Client: The target is a putative sulfotransferase from ticks (Ixodidae): MYWYLYSLVTLTCMIQGSDAGSPVDSNLYIDSLLTTLVPLHARSLGLENVSLPNCAFKVPSTAVTNRDVSVELHGGWLLGLVSPGLARRGQCSAPGWLGMNITVGCYVSLDNAHLSYAGSAKGDNLLNTNRSIVLQAAPFSANALLEVTSTPGGVPRVRTWALQPFTFAVGTSPKLSLNTPRQATFDKEASKCAYASLSNVLLVAYREALERAVSATRLPLP

The starting minibinder is: DSEIEEIFRMLYEYAIGWPGMTEEDFKKKFRSKGYSDEDFEELMEQYRENKPEMVEFLKKKFG

The predicted pose of the binder on its target:
């Protein structure tokens, strides 16, 4: 009886504990960070509901049968940085040496971020009616590179927080009556506004939330 | 500007001004002014989608 219990415990420990310095260790660290600690600090920094700058743009007409569309966006909100929060995309690097520091690198998905604007559009039809709209924008297949580093047993810090290029899925309610080329220009211009606002929040306030969060937990050893 | 004004005049004639003018008659007139059939179909789509408001506007503008 006891011999088999020792064998099962030893085998389980060897299987579960023998992967020191593996990507699994890094995944667990980053998941705990993003799921628990980052939302706590992001909330204290006011990132649950982030007010966004106003934006305006024009979509040029493409034919005599349509108009320039003047768009004004205001009352913008960014959601998703606290709840549900950002998540890891794929596997992290194993904990590894970079000089005298332990370093862990991961991609973080931005796809849980969501931007919403109130606004108006004028010129989607020939009557040039000024229409009230709600614009929704969400990043699509969007990633940031996160690297966390420390001396062994030391307090971790953010080494890298860098956005990869990405774009947005854009929609309005009510739907605007735009032909294919004007819709493409509309989506592009709306995406520029959304990108400028989201990237500013991510690189300033959200980076601060990351710095506070990473300091709470030691990196896994290589 | 002057092209949009011309288009509104033709739309008024079709929608209100000329008894018995068919959509095909309007298409021929539109084409005769140098506009494409593709532009005609876009115009008619917008007209159908906004018909009550368009008719009211055309009556105020030309009636």
């Amino acid at each position: 009886m006891y011999w088999y219990l020792y064998s099962l415990v030893t085998l389980t420990c060897m299987i579960q504990g023998s992967d020191a310095g593996s990507p699994v260790d890094s995944n667990l660290y980053i998941d705990s960070l993003l799921t628990t600690l980052v939302p706590l600090h992001a909330r204290s920094l006011g990132l649950e509901n982030v007010s966004l700058p106003n934006c305006a743009f024009k979509v040029p007409s493409t034919a005599v049968t349509n108009r320039d569309v003047s768009v004004e966006l205001h009352g913008g909100w960014l959601l998703g940085l606290v709840s549900p929060g950002l998540a890891r995309r794929g596997q992290c690097s194993a904990p590894g040496w970079l000089g005298m520091n332990i370093t862990v690198g991961c991609y973080v998905s931005l796809d849980n971020a969501h931007l919403s604007y109130a606004g108006s559009a004028k010129g989607d039809n020939l009557l040039n009616t000024n229409r009230s709209i709600v614009l929704q924008a969400a990043p699509f297949s969007a990633n940031a590179l996160l690297e966390v580093t420390s001396t062994p047993g030391g307090v971790p810090r953010v080494r890298t927080w860098a956005l990869q290029p990405f774009t947005f899925a854009v929609g309005t309610s009510p739907k605007l009556s735009l032909n294919t080329p004007r819709q493409a220009t509309f989506d592009k211009e709306a995406s520029k506004c959304a990108y400028a606002s989201l990237s500013n929040v991510l690189l300033v306030a959200y980076r601060e939330a990351l710095e506070r969060a990473v300091s709470a937990t030691r990196l896994p050893l290589p | 500007d002057s092209e949009i004004e011309e288009i509104f005049r033709m739309l008024y004639e079709y929608a209100i001004g000329w008894p018995g003018m068919t959509e095909e008659d309007f298409k021929k007139k539109f084409r005769s002014k140098g506009y494409s059939d593709e532009d005609f179909e876009e115009l008619m789509e917008q007209y159908r989608e906004n018909k009550p408001e368009m008719v009211e506007f055309l009556k105020k503008k030309f009636g």

Where is the site?

Consultant: It lies mostly on target loops: V64, T65 and N66; D124, N125, L126 and L127; and S177, L178 and N179. A strand adds R131. All structures and binding effects here are inferred by computation, not observed.

Client: The start has no reliable predicted pose, so it has no contacts to assign. What about a variant with E3D and I7V in binder helix 1, and M54S and F57Y in helix 3?

Consultant: It is inferior by the score, so the start remains the running best. It also lacks a reliable pose, and contacts cannot explain the difference.

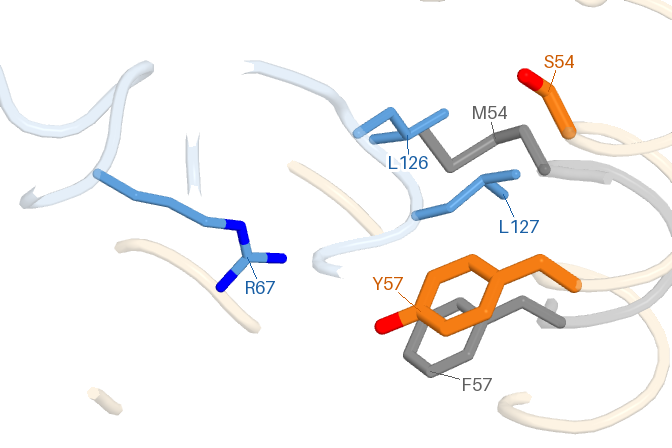
F57Y and M54S near target R67, L126 and L127, with old side chains gray, new ones orange and target residues blue. Throughout, dashed lines are the polar contacts of just the one model drawn; some don't hold up in repeat predictions, and the text doesn't count them.

Client: What about E42D alone, in helix 3?

Consultant: The modelled interface improves greatly, and the edit is carried forward. A pose emerges in which D42 hydrogen-bonds to target T65 and N66, rests against N179 and forms a salt bridge with R182. Aspartate keeps the charge but is one carbon shorter, which probably seats it better among these polar groups.

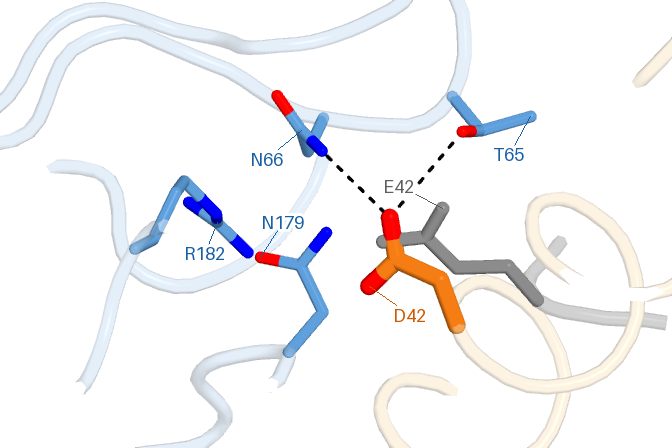
E42D with target T65, N66, N179 and R182.

Client: D39, in helix 3, lies against target T65. How does D39A fare?

Consultant: The calculation disfavors it, so D39 stays. Alanine still touches T65, and the contacts leave the decline unexplained.

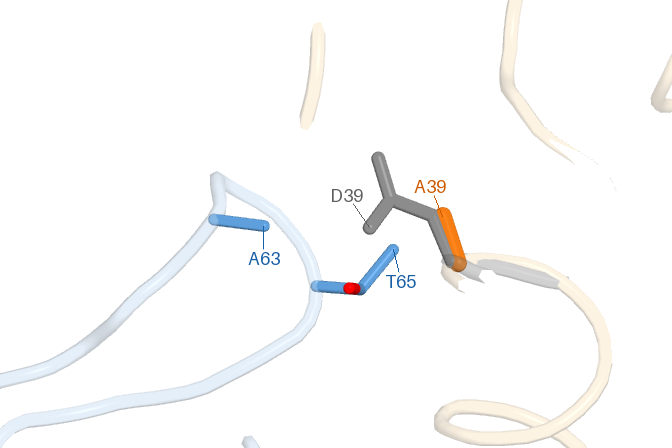
D39A beside target A63 and T65.

Client: I4 in helix 1 grazes target V64. In helix 3, E53 brushes target L127 and T129, while M54 and F57 lean on L127. What of I4M, E53F, M54W and F57M?

Consultant: That variant is far inferior by the score and is dropped. It has no dependable pose. The new rings may crowd the L127 loop, but no single edit can be blamed.

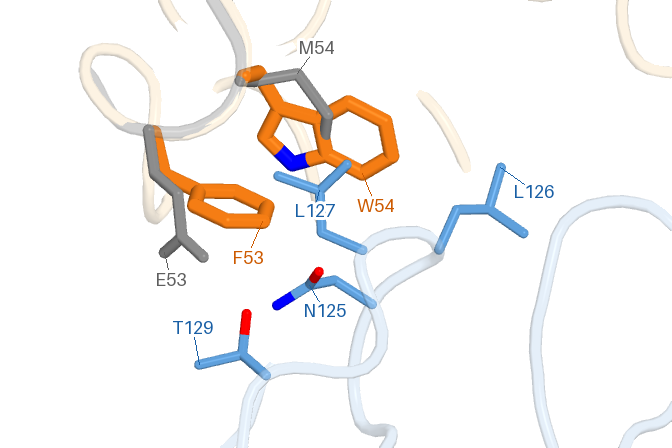
E53F and M54W, overlaid on the earlier pose, with target N125, L126, L127 and T129.

Client: Binder E3 and the binder's loop residue Y35 both touch target V64. What happens with E3A and Y35L?

Consultant: The modelled interface is about as good as before, and the running best stands. A3 still meets V64, L35 only skims it, and D42 loses its hydrogen bond to T65. The charge at position 3 seems dispensable.

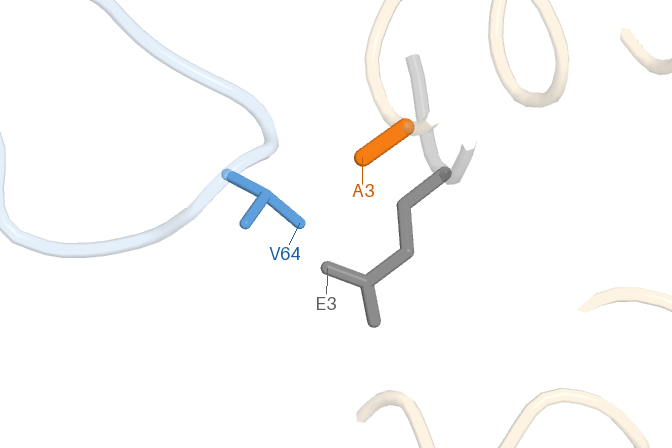
E3A next to target V64.

Client: D42 has its polar network, and Q46 in helix 3 hydrogen-bonds to the backbone of target T65 and L126 while touching N125. And D42A with Q46M?

Consultant: The pair is computed to be strongly unfavorable and is discarded. No clear pose remains. Neither new side chain can replace those hydrogen bonds, a likely cause, though their shares cannot be separated.

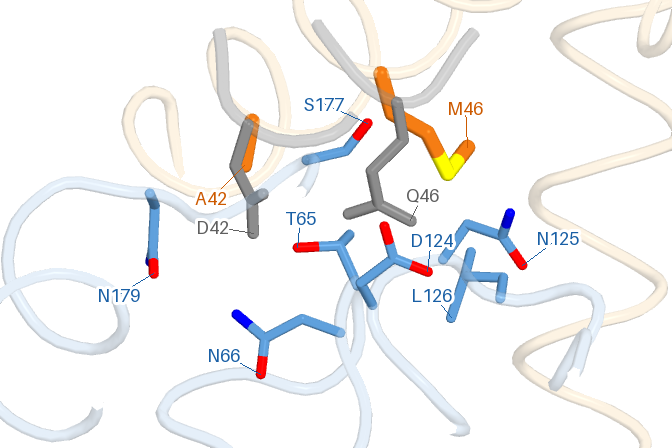
Q46M and D42A among target T65, N66, N125, L126 and N179.

Client: Consider F30L, D42N, E53D and F57E. F30 in helix 2 grazes target T65, D42 pairs with R182, and E53 and F57 border L127.

Consultant: The modelled interface deteriorates sharply, so none is kept. The binder's placement becomes uncertain. Asparagine cannot form the salt bridge, and glutamate puts a charge where a ring covers leucine; either could contribute.

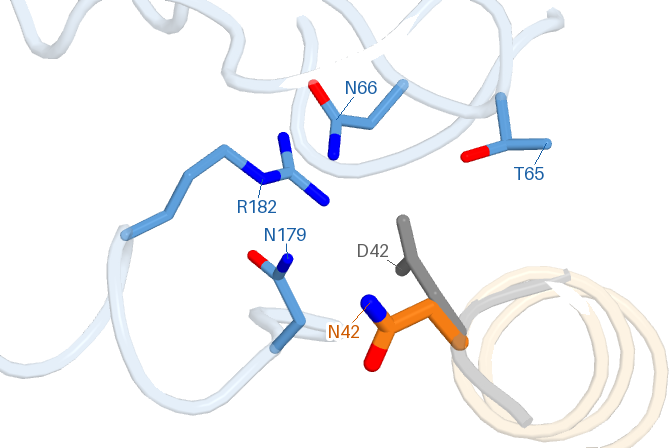
D42N, overlaid on the earlier pose, with target T65, N66, N179 and R182.

Client: In helix 1, I7 contacts target V64, and F8 contacts L126 and L127. In helix 3, N50 touches target N125 and hydrogen-bonds to R131 and S177, while E53 skims L127 and T129. What about I7L, F8I, N50R and E53R?

Consultant: The calculation heavily disfavors them, and the running best holds. There is no trustworthy pose. Arginines near target R131 may be repelled, and losing the F8 ring may also cost packing.

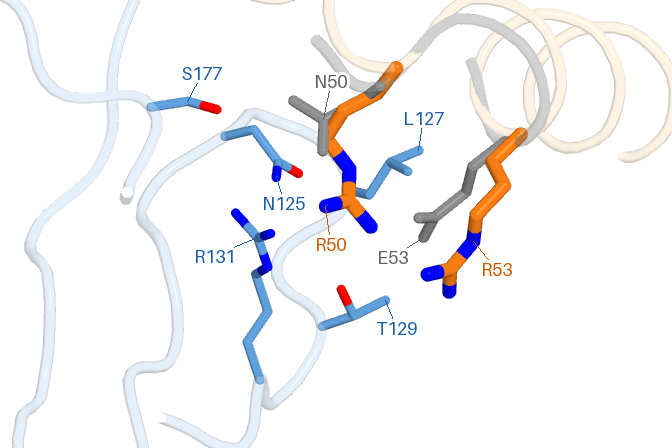
N50R and E53R with target N125, L127, T129, R131 and S177.

Client: Suppose D39A comes with M54F. The old residues touch target T65 and L127, respectively.

Consultant: This variant is superior by the score, and both edits join the running best. A39 still meets T65, while F54 reaches N125 as well as L127. Since D39A alone is unfavorable, the gain points to M54F, whose ring probably covers more of that loop.

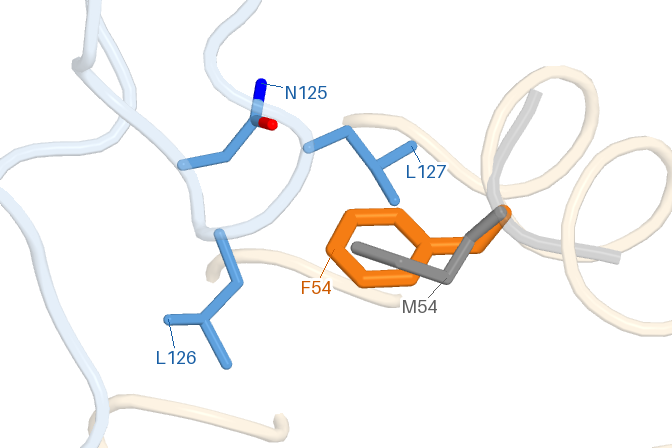
M54F beside target N125, L126 and L127.

Client: How about E3Y, Q46M, E49T and N50L? E3 touches target V64, Q46 bonds to target backbone, and N50 to R131 and S177. E49, in helix 3, salt-bridges to target K175 and hydrogen-bonds to S177.

Consultant: They are computed to be highly unfavorable and are left behind. The pose is no longer well defined, plausibly because several hydrogen-bonding groups on helix 3 are removed together.

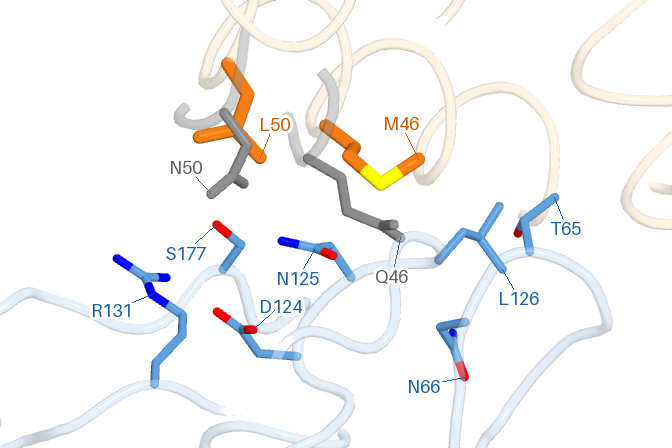
Q46M and N50L among target T65, N125, L126, R131 and S177.

Client: M10, in helix 1, makes no consistent target contact. What does M10L do?

Consultant: The modelled interface deteriorates greatly, so M10 stays. L10 has no consistent target contact either, yet I7 loses V64, F8 loses L127, and D42 loses its bond to T65. F30 now rests on T65, and N50 bonds to N125. The branched leucine may alter the binder's internal packing and shift its contact face.

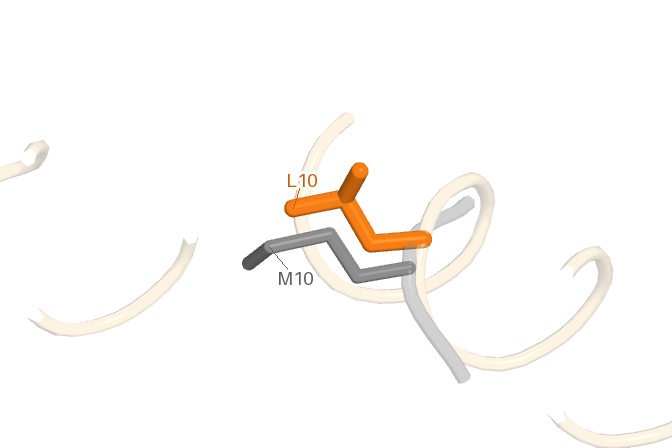
M10L, with no target residue near enough to draw.

Client: D42 bonds to target T65, N66 and R182, and N50 to R131 and S177. What if they change through D42Q and N50Q?

Consultant: The result is much inferior by the score and is not retained. No credible pose is found. Both side chains lengthen and position 42 loses its charge, suggesting that polarity alone is not enough.

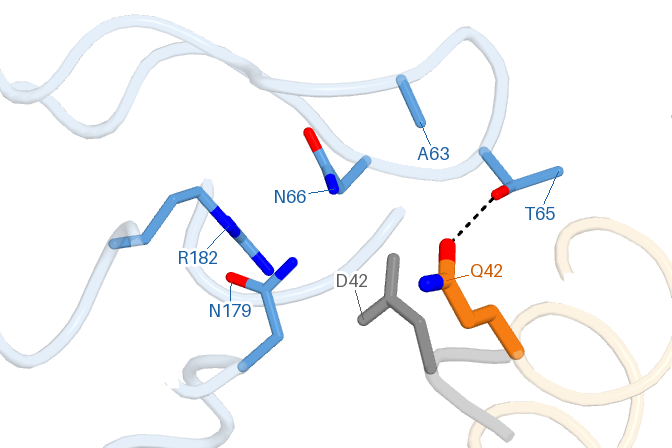
D42Q with target A63, T65, N66, N179 and R182.

Client: Take D1S, E3Q, E45H and E49D. D1, at the binder's tip, has no lasting contact, and E3 touches target V64. In helix 3, E45 grazes target K175 and L178, and E49 bonds to K175 and S177.

Consultant: The calculation favors this variant, which becomes the running best. S1 remains free, Q3 keeps V64, H45 lies against S177 and L178, and D49 touches and hydrogen-bonds to S177. The salt bridges from position 49 to K175 and from D42 to R182 disappear. A closer fit along the S177 loop may outweigh them, but no edit is isolated.

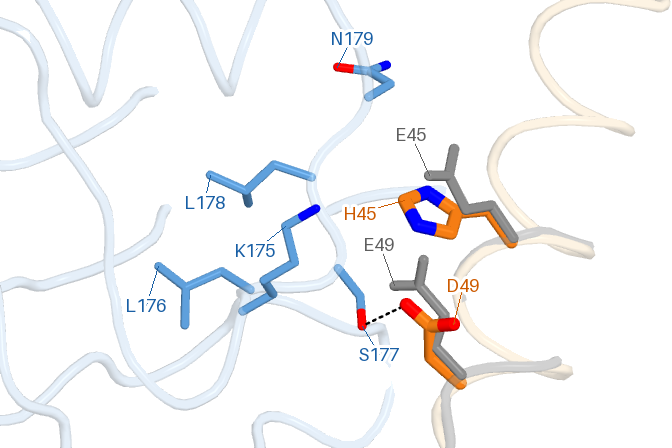
E49D and E45H along target K175, L176, S177, L178 and N179.

Client: What about Y35N, in the binder loop where tyrosine leans on target V64?

Consultant: It is roughly level by the score, so Y35 stays. N35 has no stable target contact and Q3 loses V64, while D42 regains its salt bridge to R182. These shifts may offset each other, or the ring may simply matter little.

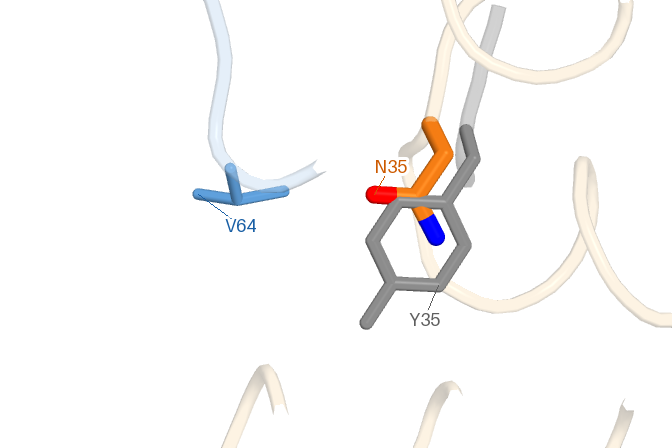
Y35N near target V64.

Client: And D42E with N50D? D42 hydrogen-bonds to target T65 and N66 and touches N179, while N50 bonds to R131 and S177.

Consultant: The modelled interface deteriorates, and neither edit is adopted. E42 bonds to T65, N66 and N179 and pairs with R182, while D50 bonds to N125 and pairs with R131. However, position 50 gives up S177 and H45 loses L178. Those losses may matter more than the added salt bridges, though the contacts do not settle it.

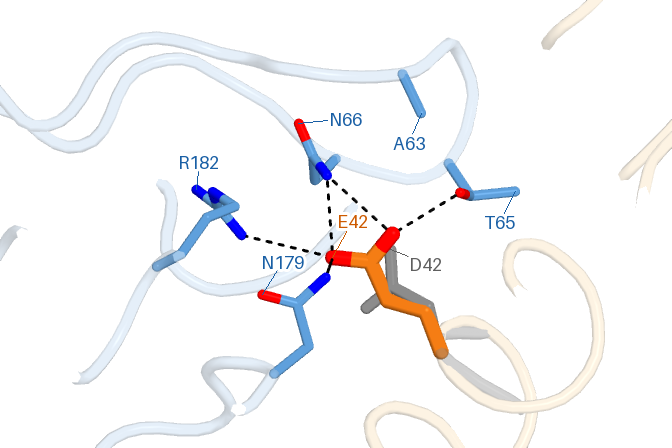
D42E with target A63, T65, N66, N179 and R182.

Client: F8 covers target L126 and L127, and D42 bonds to T65 and N66. How do F8Y and D42P fare?

Consultant: They are strongly disfavored by the calculation and set aside. Y8 touches L126 and bonds to its backbone but leaves L127, and P42 only brushes T65, N66 and N179. Binder I7 and F30 now meet T65, and A39 trades its packing there for a backbone hydrogen bond. Proline removes the carboxylate and may distort helix 3, although F8Y could share the blame.

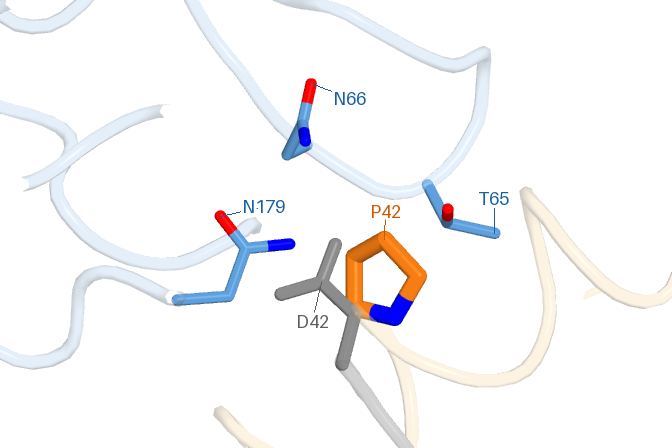
D42P with target T65, N66 and N179.

Client: Which design is best overall?

Consultant: The one carrying D1S, E3Q, D39A, E42D, E45H, E49D and M54F. It is far superior to the start by the score, with a confidently predicted interface: SSQIEEIFRMLYEYAIGWPGMTEEDFKKKFRSKGYSDEAFEDLMHQYRDNKPEFVEFLKKKFG

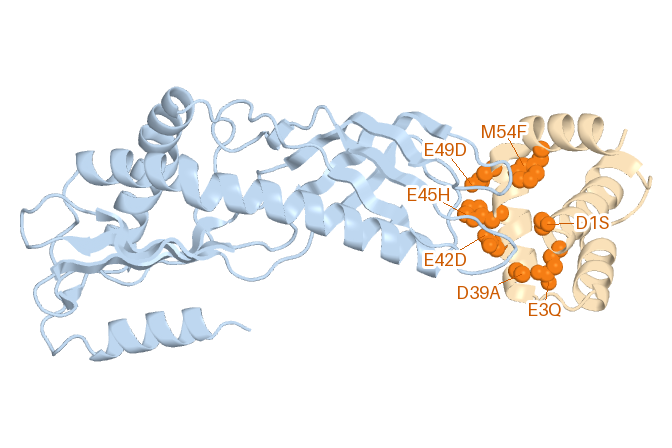
The final complex, with the target pale blue, the binder pale orange and side chains that differ from the start as orange spheres.

Client: What does this target want from a binder?

Consultant: The predictions favor a polar stripe on helix 3 with hydrophobic patches beside it. The clearest preference is aspartate at 42, facing target T65 and N66. Q46 reaches target backbone, the short polar D49 and N50 bond to target S177, N50 also to R131, and H45 covers L178, though these positions change only in combinations.

Aromatic F8, F54 and F57 surround target L127. Binder I7, Q3 and Y35 meet target V64, where positions 3 and 35 appear tolerant.

The predictions argue against lengthening or neutralizing residue 42, making the polar stripe hydrophobic, and replacing M10 with leucine. More tentatively, they disfavor positive charge near target R131 and a charged residue in place of F57. Extra salt bridges alone do not promise stronger predicted binding.